A nanobody against the UPF0102 protein ENK29_02220

Our target was the UPF0102 protein ENK29_02220 from Gammaproteobacteria: MERAVPSPSQAAGRKAEDLACDHLRARGLTCLARNFRCRQGEIDLVMKEGDTIVFVEVRARRGTRFGSAEESIDWRKQRKIVATARHFLHIRRLYSCAARFDVITLSGNEDRTRIRWIRDAFTAG

Our starting binder was this nanobody: EVQLVESGGGLVQTGDSLRLSCAASGSIIGNGVSAWFRQAPGKQRELVARVTPGDIPWYADFAKVRFTISRDTAKQTVYLQMSSLRPEDTAVYYCAVVNESFNYWGQGTQVTVSS

Modelled complex:
Amino acid sequence: MERAVPSPSQAAGRKAEDLACDHLRARGLTCLARNFRCRQGEIDLVMKEGDTIVFVEVRARRGTRFGSAEESIDWRKQRKIVATARHFLHIRRLYSCAARFDVITLSGNEDRTRIRWIRDAFTAG
Amino acid sequence: EVQLVESGGGLVQTGDSLRLSCAASGSIIGNGVSAWFRQAPGKQRELVARVTPGDIPWYADFAKVRFTISRDTAKQTVYLQMSSLRPEDTAVYYCAVVNESFNYWGQGTQVTVSS
């Protein structure tokens, strides 16, 4: 019986975020929020691992020669994520929780989605 | 290429039991987390149960009493035994195997529980 494999490029950012969230849930994390937005920016996923709040940036990529460049977050984006994370922690009254910033890159060929989960991809400055 | 194929879904009555099966076409079960997710119409997909390579299960609150995840690494199959089914269990059930580098997903099997 023949099976269709969805194209990553046609499943753009929303599908990538769903896959990343499900991956992290399977790895034992709890989802606290998706697409959290404020004036300073937005965060794709907010997760919890034990007592740590994990702010996750999700990147979708289709086969490329510049994998490491595609996985990095420029400094302006990092600053927006950090500002948004501080707001999240404030409004949820999570003042004593440890926090970290992770990146998940999804890349796909015709047969499956590859996941690269980079823990502590950048720090709050 | 490794594929996951779910089976065992169907139309059942409230109170019935069903066993879902998920067969892998290659040797991936046992080397990653095996999981069942479900998605009801208009709702987000939710984790039902998972089992680690070390055979440690976890269940969502709605599943803890009524559902059991298990696996057979020799047959490369993951199971979800569902008991005391209710209409709110109606959903497409998806099998997943999660490694450090890859997500494998099945196409899903429909479970419909009528009152």

Numbering runs sequentially along each chain, with no antibody scheme. All the structures and binding effects you will meet here were computed, and none was measured.

The site had two parts. One was a target helix carrying Leu19, Asp22, His23, Arg25, Ala26 and Arg27. The binder covered it with CDR and framework residues, including Arg45, which made a salt bridge to target Asp22. The other was a target strand, Arg112 to Ile115, which the binder's CDR3 ran alongside.

1. Following p.Arg50Val, predicted binding to the target was sharply reduced. The binder's Arg50, in CDR2, had rested against target Ala26 and hydrogen-bonded to its backbone. The mutant could not be placed reliably, so there were no new contacts to inspect. Valine is short and cannot donate a side-chain hydrogen bond, so I suspect it failed to reach the helix.

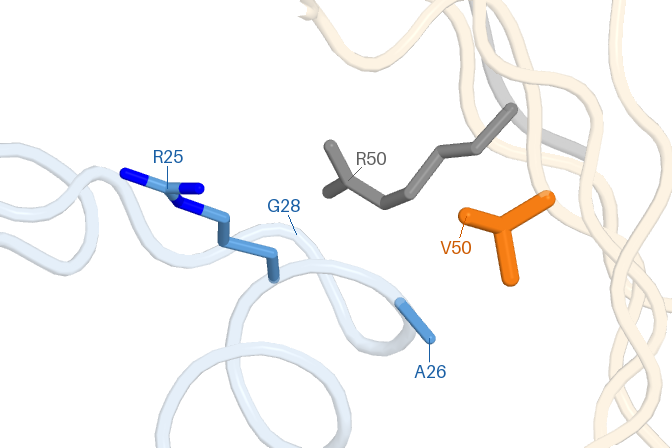
Here is p.Arg50Val near target Arg25, Ala26 and Gly28, with the old side chain gray, the new one orange and the target's residues blue. Only one of the repeated predictions is pictured each time, with dashes for its possible hydrogen bonds; the discussion ignores those that don't recur across predictions.

2. The model suggested that p.Phe102Ile/p.Asn103Val/p.Tyr104Gly left affinity far lower than before. In CDR3, binder Phe102 had lain against target Arg112 and Arg114, and binder Tyr104 against Arg112. Binder Asn103 had touched target His23 and Ile115, hydrogen-bonded to His23 and paired backbones with Thr113. No trustworthy complex emerged. Two aromatic rings and an amide went at once, so we could not apportion the blame.

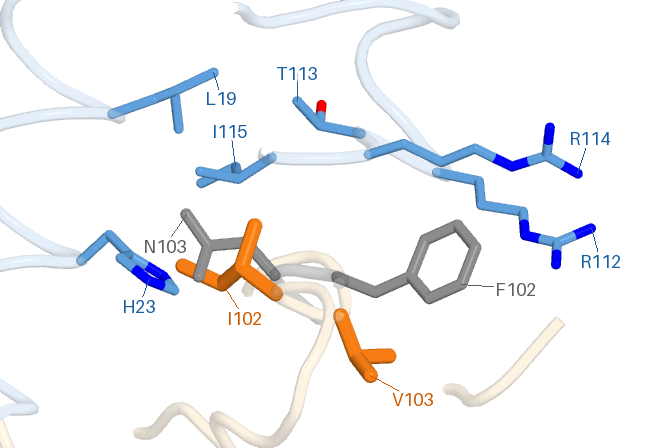
The swaps p.Phe102Ile/p.Asn103Val appear with target His23 and Arg112 to Ile115.

3. With p.Ser101Asp, the binder was expected to bind about as tightly, and the running best stayed. Serine and aspartate at this CDR3 position made the same backbone-to-backbone hydrogen bond with target Ile115. That bond needs no particular side chain, which probably explains the tolerance.

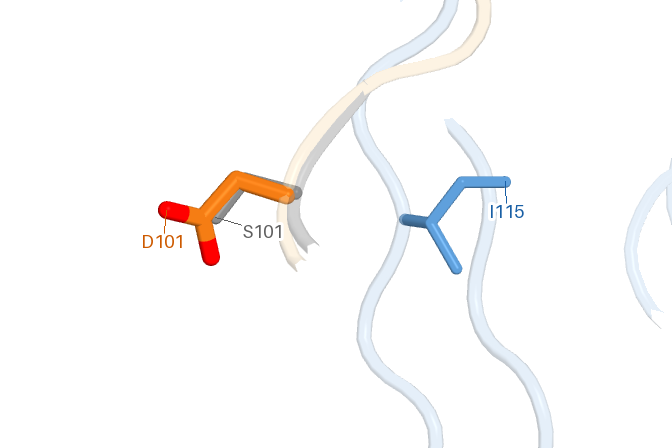
This view shows p.Ser101Asp beside target Ile115.

4. My read of the prediction for p.Asn99His was probably a large loss in affinity. Binder Asn99, in CDR3, had only grazed target His23 and Arg27, yet the mutant had no dependable binding arrangement. The contacts did not explain this. Perhaps asparagine helped shape the loop.

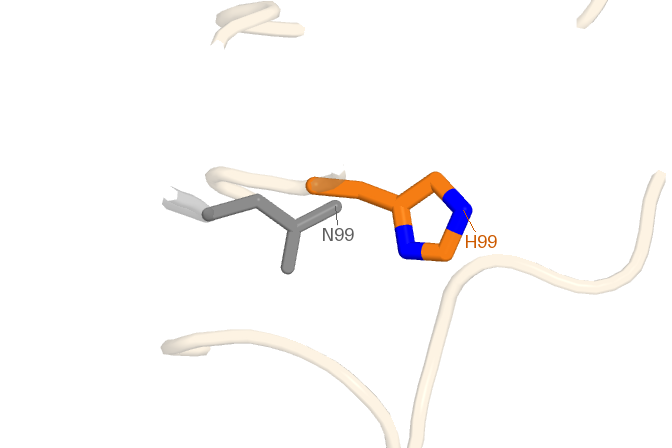
Here is p.Asn99His, with no target residue near enough to draw.

5. The binder with p.Arg50Leu/p.Ser101Tyr/p.Phe102Tyr was predicted to underperform the running best by a wide margin. The original residues had contacted target Ala26, Ile115 and the Arg112 and Arg114 pair, respectively, and the mutant's position on the target was uncertain. Given mutant 1, I suspected the loss of binder Arg50, although this combination could not isolate it.

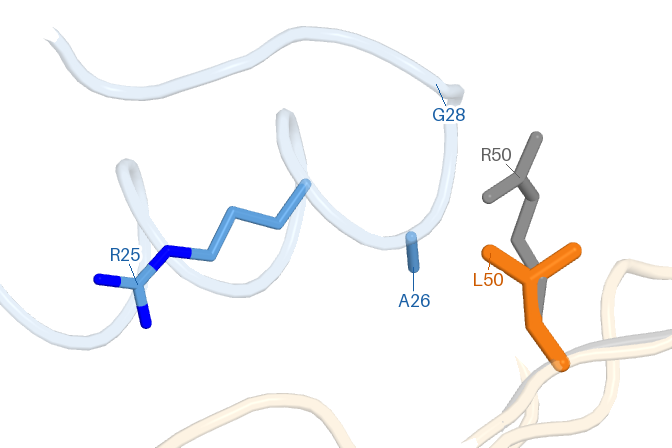
The p.Arg50Leu swap is laid onto the earlier pose, near target Arg25, Ala26 and Gly28.

6. The swaps p.Arg50Leu/p.Ser101Val/p.Asn103Gln rendered the binder, in the model, far less potent at binding than the running best. Again we had no reliable complex. The binder lost the arginine that met target Ala26, and both residues that paired with the target strand changed. Glutamine kept an amide but moved it one carbon farther out, which might have fitted poorly against target His23. The effects could not be separated.

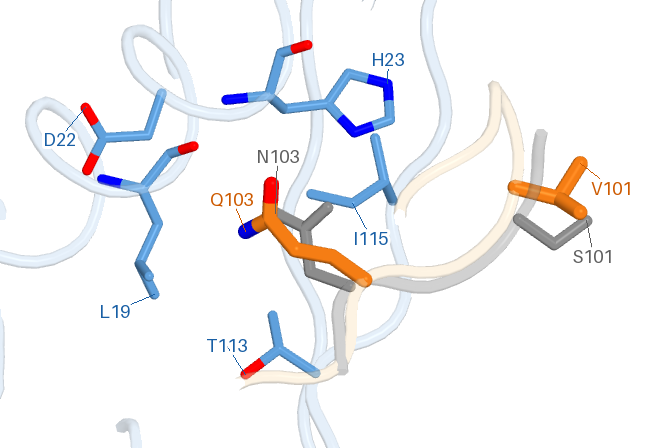
Here p.Ser101Val/p.Asn103Gln is overlaid on the earlier pose, with target His23, Thr113 and Ile115.

7. Following p.Phe102Tyr, predicted binding was enhanced, and this mutant became the running best. The binder's ring still lay against target Arg112 and Arg114, and the residue now also hydrogen-bonded to Arg112. Aromatic rings sit well against arginine, and the added hydroxyl plausibly supplied the gain. Notice that this same swap had been part of mutant 5, where its companions apparently masked any benefit.

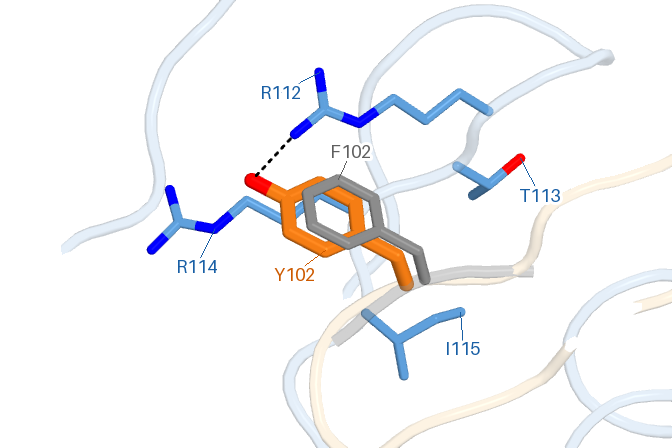
This close-up shows p.Phe102Tyr with target Arg112 to Ile115.

8. The model suggested that p.Tyr102Pro left affinity much lower than before. Binder Tyr102 had covered target Arg112 and Arg114 and hydrogen-bonded to the former, whereas the proline mutant found no convincing placement. Proline has little reach and constrains the backbone, so it may also have disturbed the strand pairing on either side.

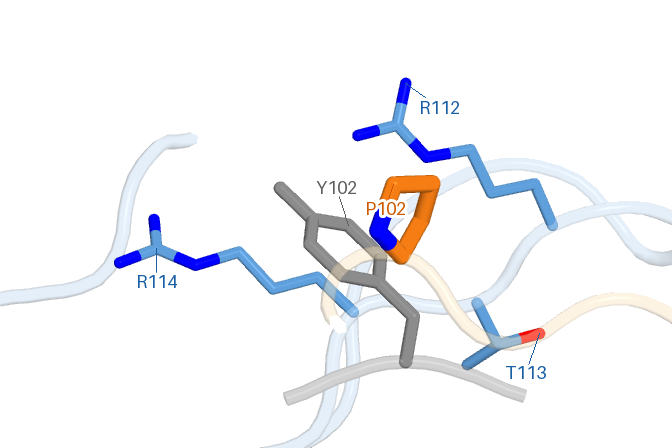
The p.Tyr102Pro swap is set on the earlier pose beside target Arg112, Thr113 and Arg114.

9. With p.Arg50Ile, the binder was expected to bind far less tightly. In the running best, binder Arg50 still touched target Ala26 but no longer showed its hydrogen bond. Even so, isoleucine left the complex unresolved. That one bond was therefore unlikely to be the whole story, and arginine's length or charge may have mattered too.

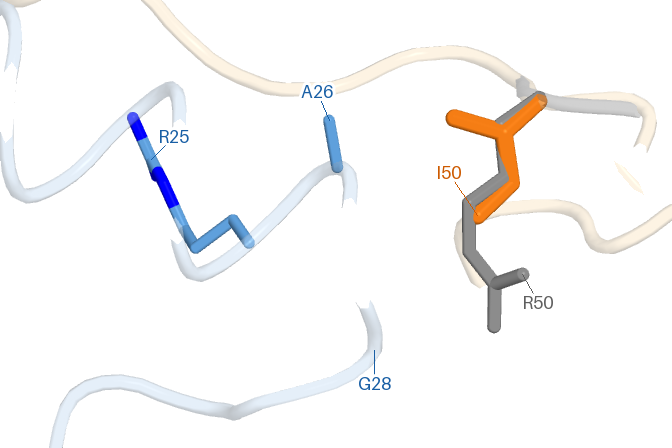
Here p.Arg50Ile is superimposed on the earlier pose, near target Arg25, Ala26 and Gly28.

10. For p.Val98Ile, I read the prediction as probably no real difference in affinity, and the swap was not kept. Both residues, in CDR3, nestled against target His23, Ala26 and Arg27, while binder Arg50 lost its contact with Ala26. The helix seemed to accommodate an extra carbon without rewarding it.

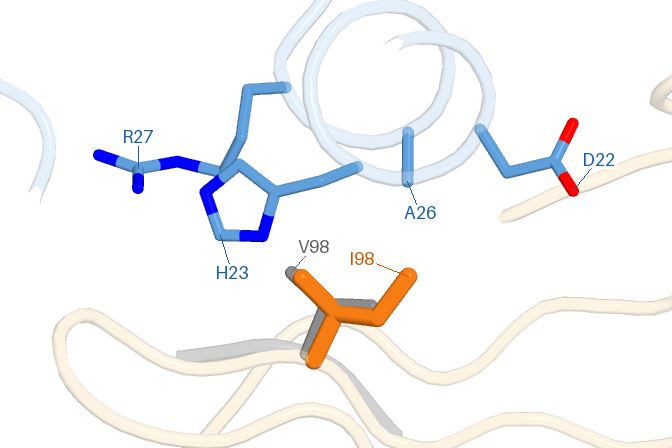
This view shows p.Val98Ile with target Asp22, His23, Ala26 and Arg27.

11. The binder with p.Val33Ala was predicted to fall far short of the running best. Binder Val33, in CDR1, had pressed on target Ala26, whereas alanine merely brushed Ala26 and Arg27. Binder Arg50 gained a contact with target Gly28, but binder Arg45 lost a backbone hydrogen bond with target Arg25, and binder Trp105 came away from target Leu19. I inferred that removing bulk here changed how the binder sat on the helix.

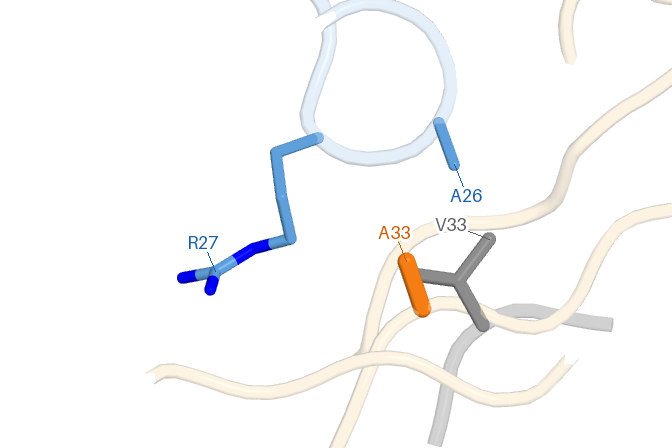
Here is p.Val33Ala with target Ala26 and Arg27.

12. By prediction, p.Arg50Ser/p.Val98Leu/p.Glu100Asp made the binder much less potent at binding than the running best. Binder Arg50 and Val98 had both touched target Ala26, with Val98 also meeting His23 and Arg27. Binder Glu100 had only skimmed target Arg27 and Ile115. The mutant gave no credible structure with the target. Losing the arginine fitted the earlier pattern, but the other swaps could have contributed.

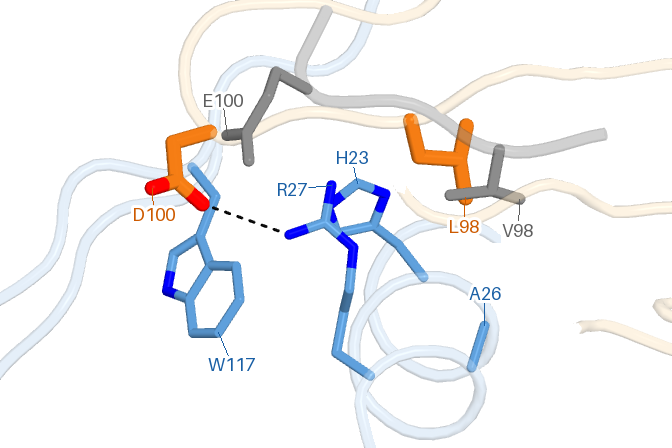
The swaps p.Val98Leu/p.Glu100Asp appear with target His23, Ala26, Arg27 and Trp117.

13. Following p.Asn103Ser, computed binding was enhanced, and the swap joined Tyr102 in the running best. Serine kept the backbone pairing with target Thr113 but gave up the hydrogen bond to His23 and the packing against His23 and Ile115. Binder Phe37 gained a contact with target Ala26, while binder Val33 and Trp105 lost theirs with Ala26 and Leu19, respectively. These contacts did not readily explain a gain. Possibly a smaller side chain fitted more easily between helix and strand.

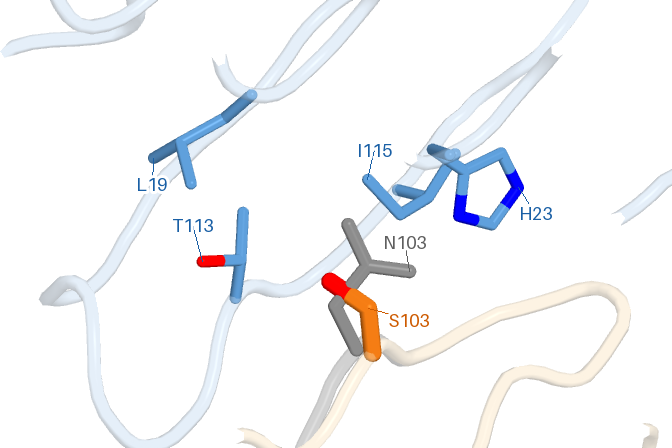
This close-up shows p.Asn103Ser among target Leu19, His23, Thr113 and Ile115.

14. The model suggested that p.Tyr104Gly left affinity far below where it had been. Binder Tyr104 had leaned on target Arg112, and with glycine there was no secure placement. Removing the ring probably cost packing and loosened CDR3. This swap alone might thus have accounted for mutant 2, although the background differed.

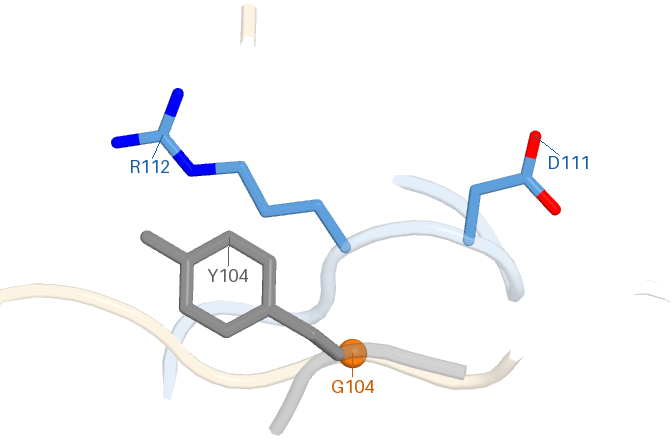
Here p.Tyr104Gly is laid onto the earlier pose, beside target Asp111 and Arg112.

15. With p.Arg50Thr/p.Tyr102Lys/p.Ser103Thr, the binder was expected to bind much less tightly. The old residues had met target Ala26, the Arg112 and Arg114 pair, and the Thr113 backbone, respectively; the new contacts could not be determined. Lysine would bring a positive charge toward two target arginines, which could repel it, but binder Arg50 was also gone, so the cause stayed open.

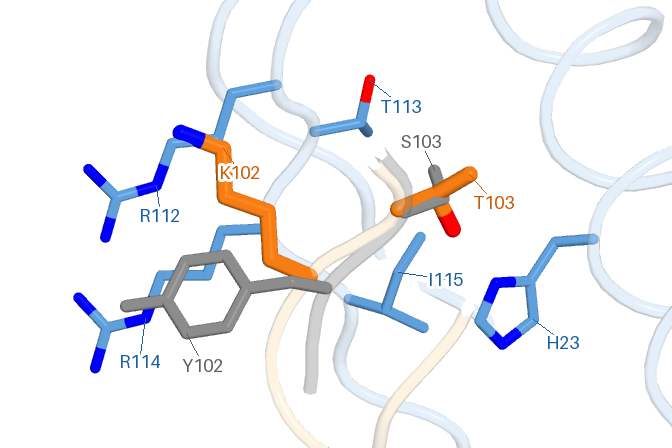
The swaps p.Tyr102Lys/p.Ser103Thr are overlaid on the earlier pose, with target His23 and Arg112 to Ile115.

16. My read of the prediction for p.Val33Ile/p.Ser101Tyr/p.Tyr102Met was probably a gain in affinity, and all three swaps were kept. Binder Val33 had by then been scarcely touching target Ala26, whereas isoleucine settled against Ala26 and Arg27. Binder Tyr101 preserved the backbone bond to target Ile115. Binder Met102 gave up the hydrogen bond to target Arg112 but lay across Arg112, Thr113 and Arg114. Fuller packing on helix and strand was a plausible reason, though no single swap could claim the credit.

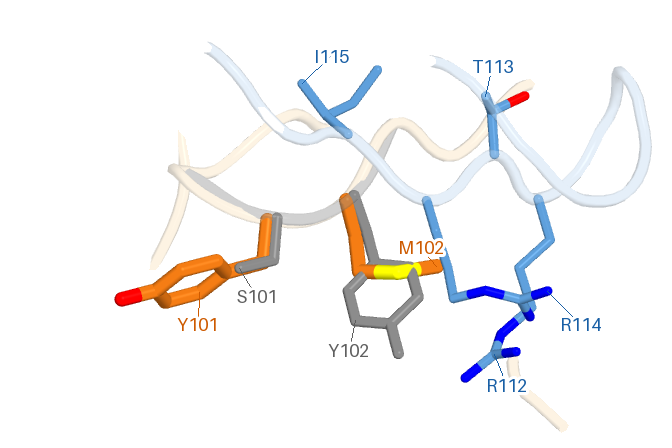
This view shows p.Ser101Tyr/p.Tyr102Met with target Arg112 to Ile115.

Mutant 16 was the best overall, with a confidently modelled interface and far better predicted binding than the start. It carried p.Val33Ile/p.Ser101Tyr/p.Phe102Met/p.Asn103Ser, and this was its sequence: EVQLVESGGGLVQTGDSLRLSCAASGSIIGNGISAWFRQAPGKQRELVARVTPGDIPWYADFAKVRFTISRDTAKQTVYLQMSSLRPEDTAVYYCAVVNEYMSYWGQGTQVTVSS

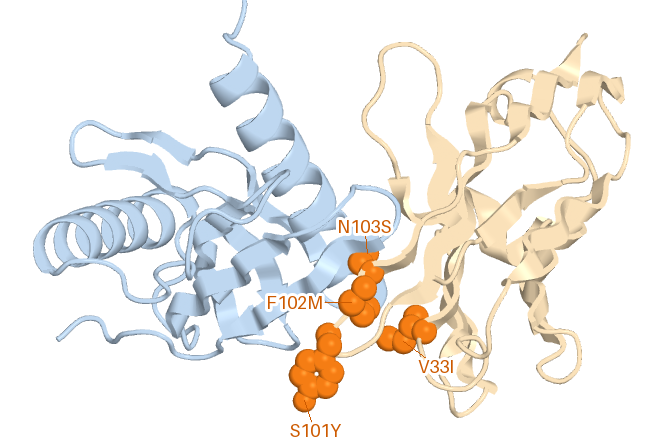
The whole final complex has the target in pale blue, the binder in pale orange and the side chains that differ from the start as orange spheres.

So what did this target want? On the helix, the predictions favored branched hydrophobic residues around target Ala26 and Arg27: isoleucine at binder position 33, and valine or isoleucine at 98. They favored keeping binder Arg50, since every mutant lacking it fared far worse, and Asn99, which ended with a backbone hydrogen bond to target Arg27. The binder's framework residues Phe37, Arg45 and Trp105 met target Asp22, but were never varied.

Along the strand, the predictions favored backbone pairing from binder positions 101 and 103. Position 101 accepted serine, aspartate or tyrosine, while 103 did better with small serine than with asparagine. Over the target's arginines, they favored a large uncharged side chain at binder 102, tyrosine or, alongside other swaps, methionine, and a retained tyrosine at 104. The binder residues to avoid, by these predictions, were alanine at 33, shorter uncharged replacements at 50, histidine at 99, proline at 102 and glycine at 104.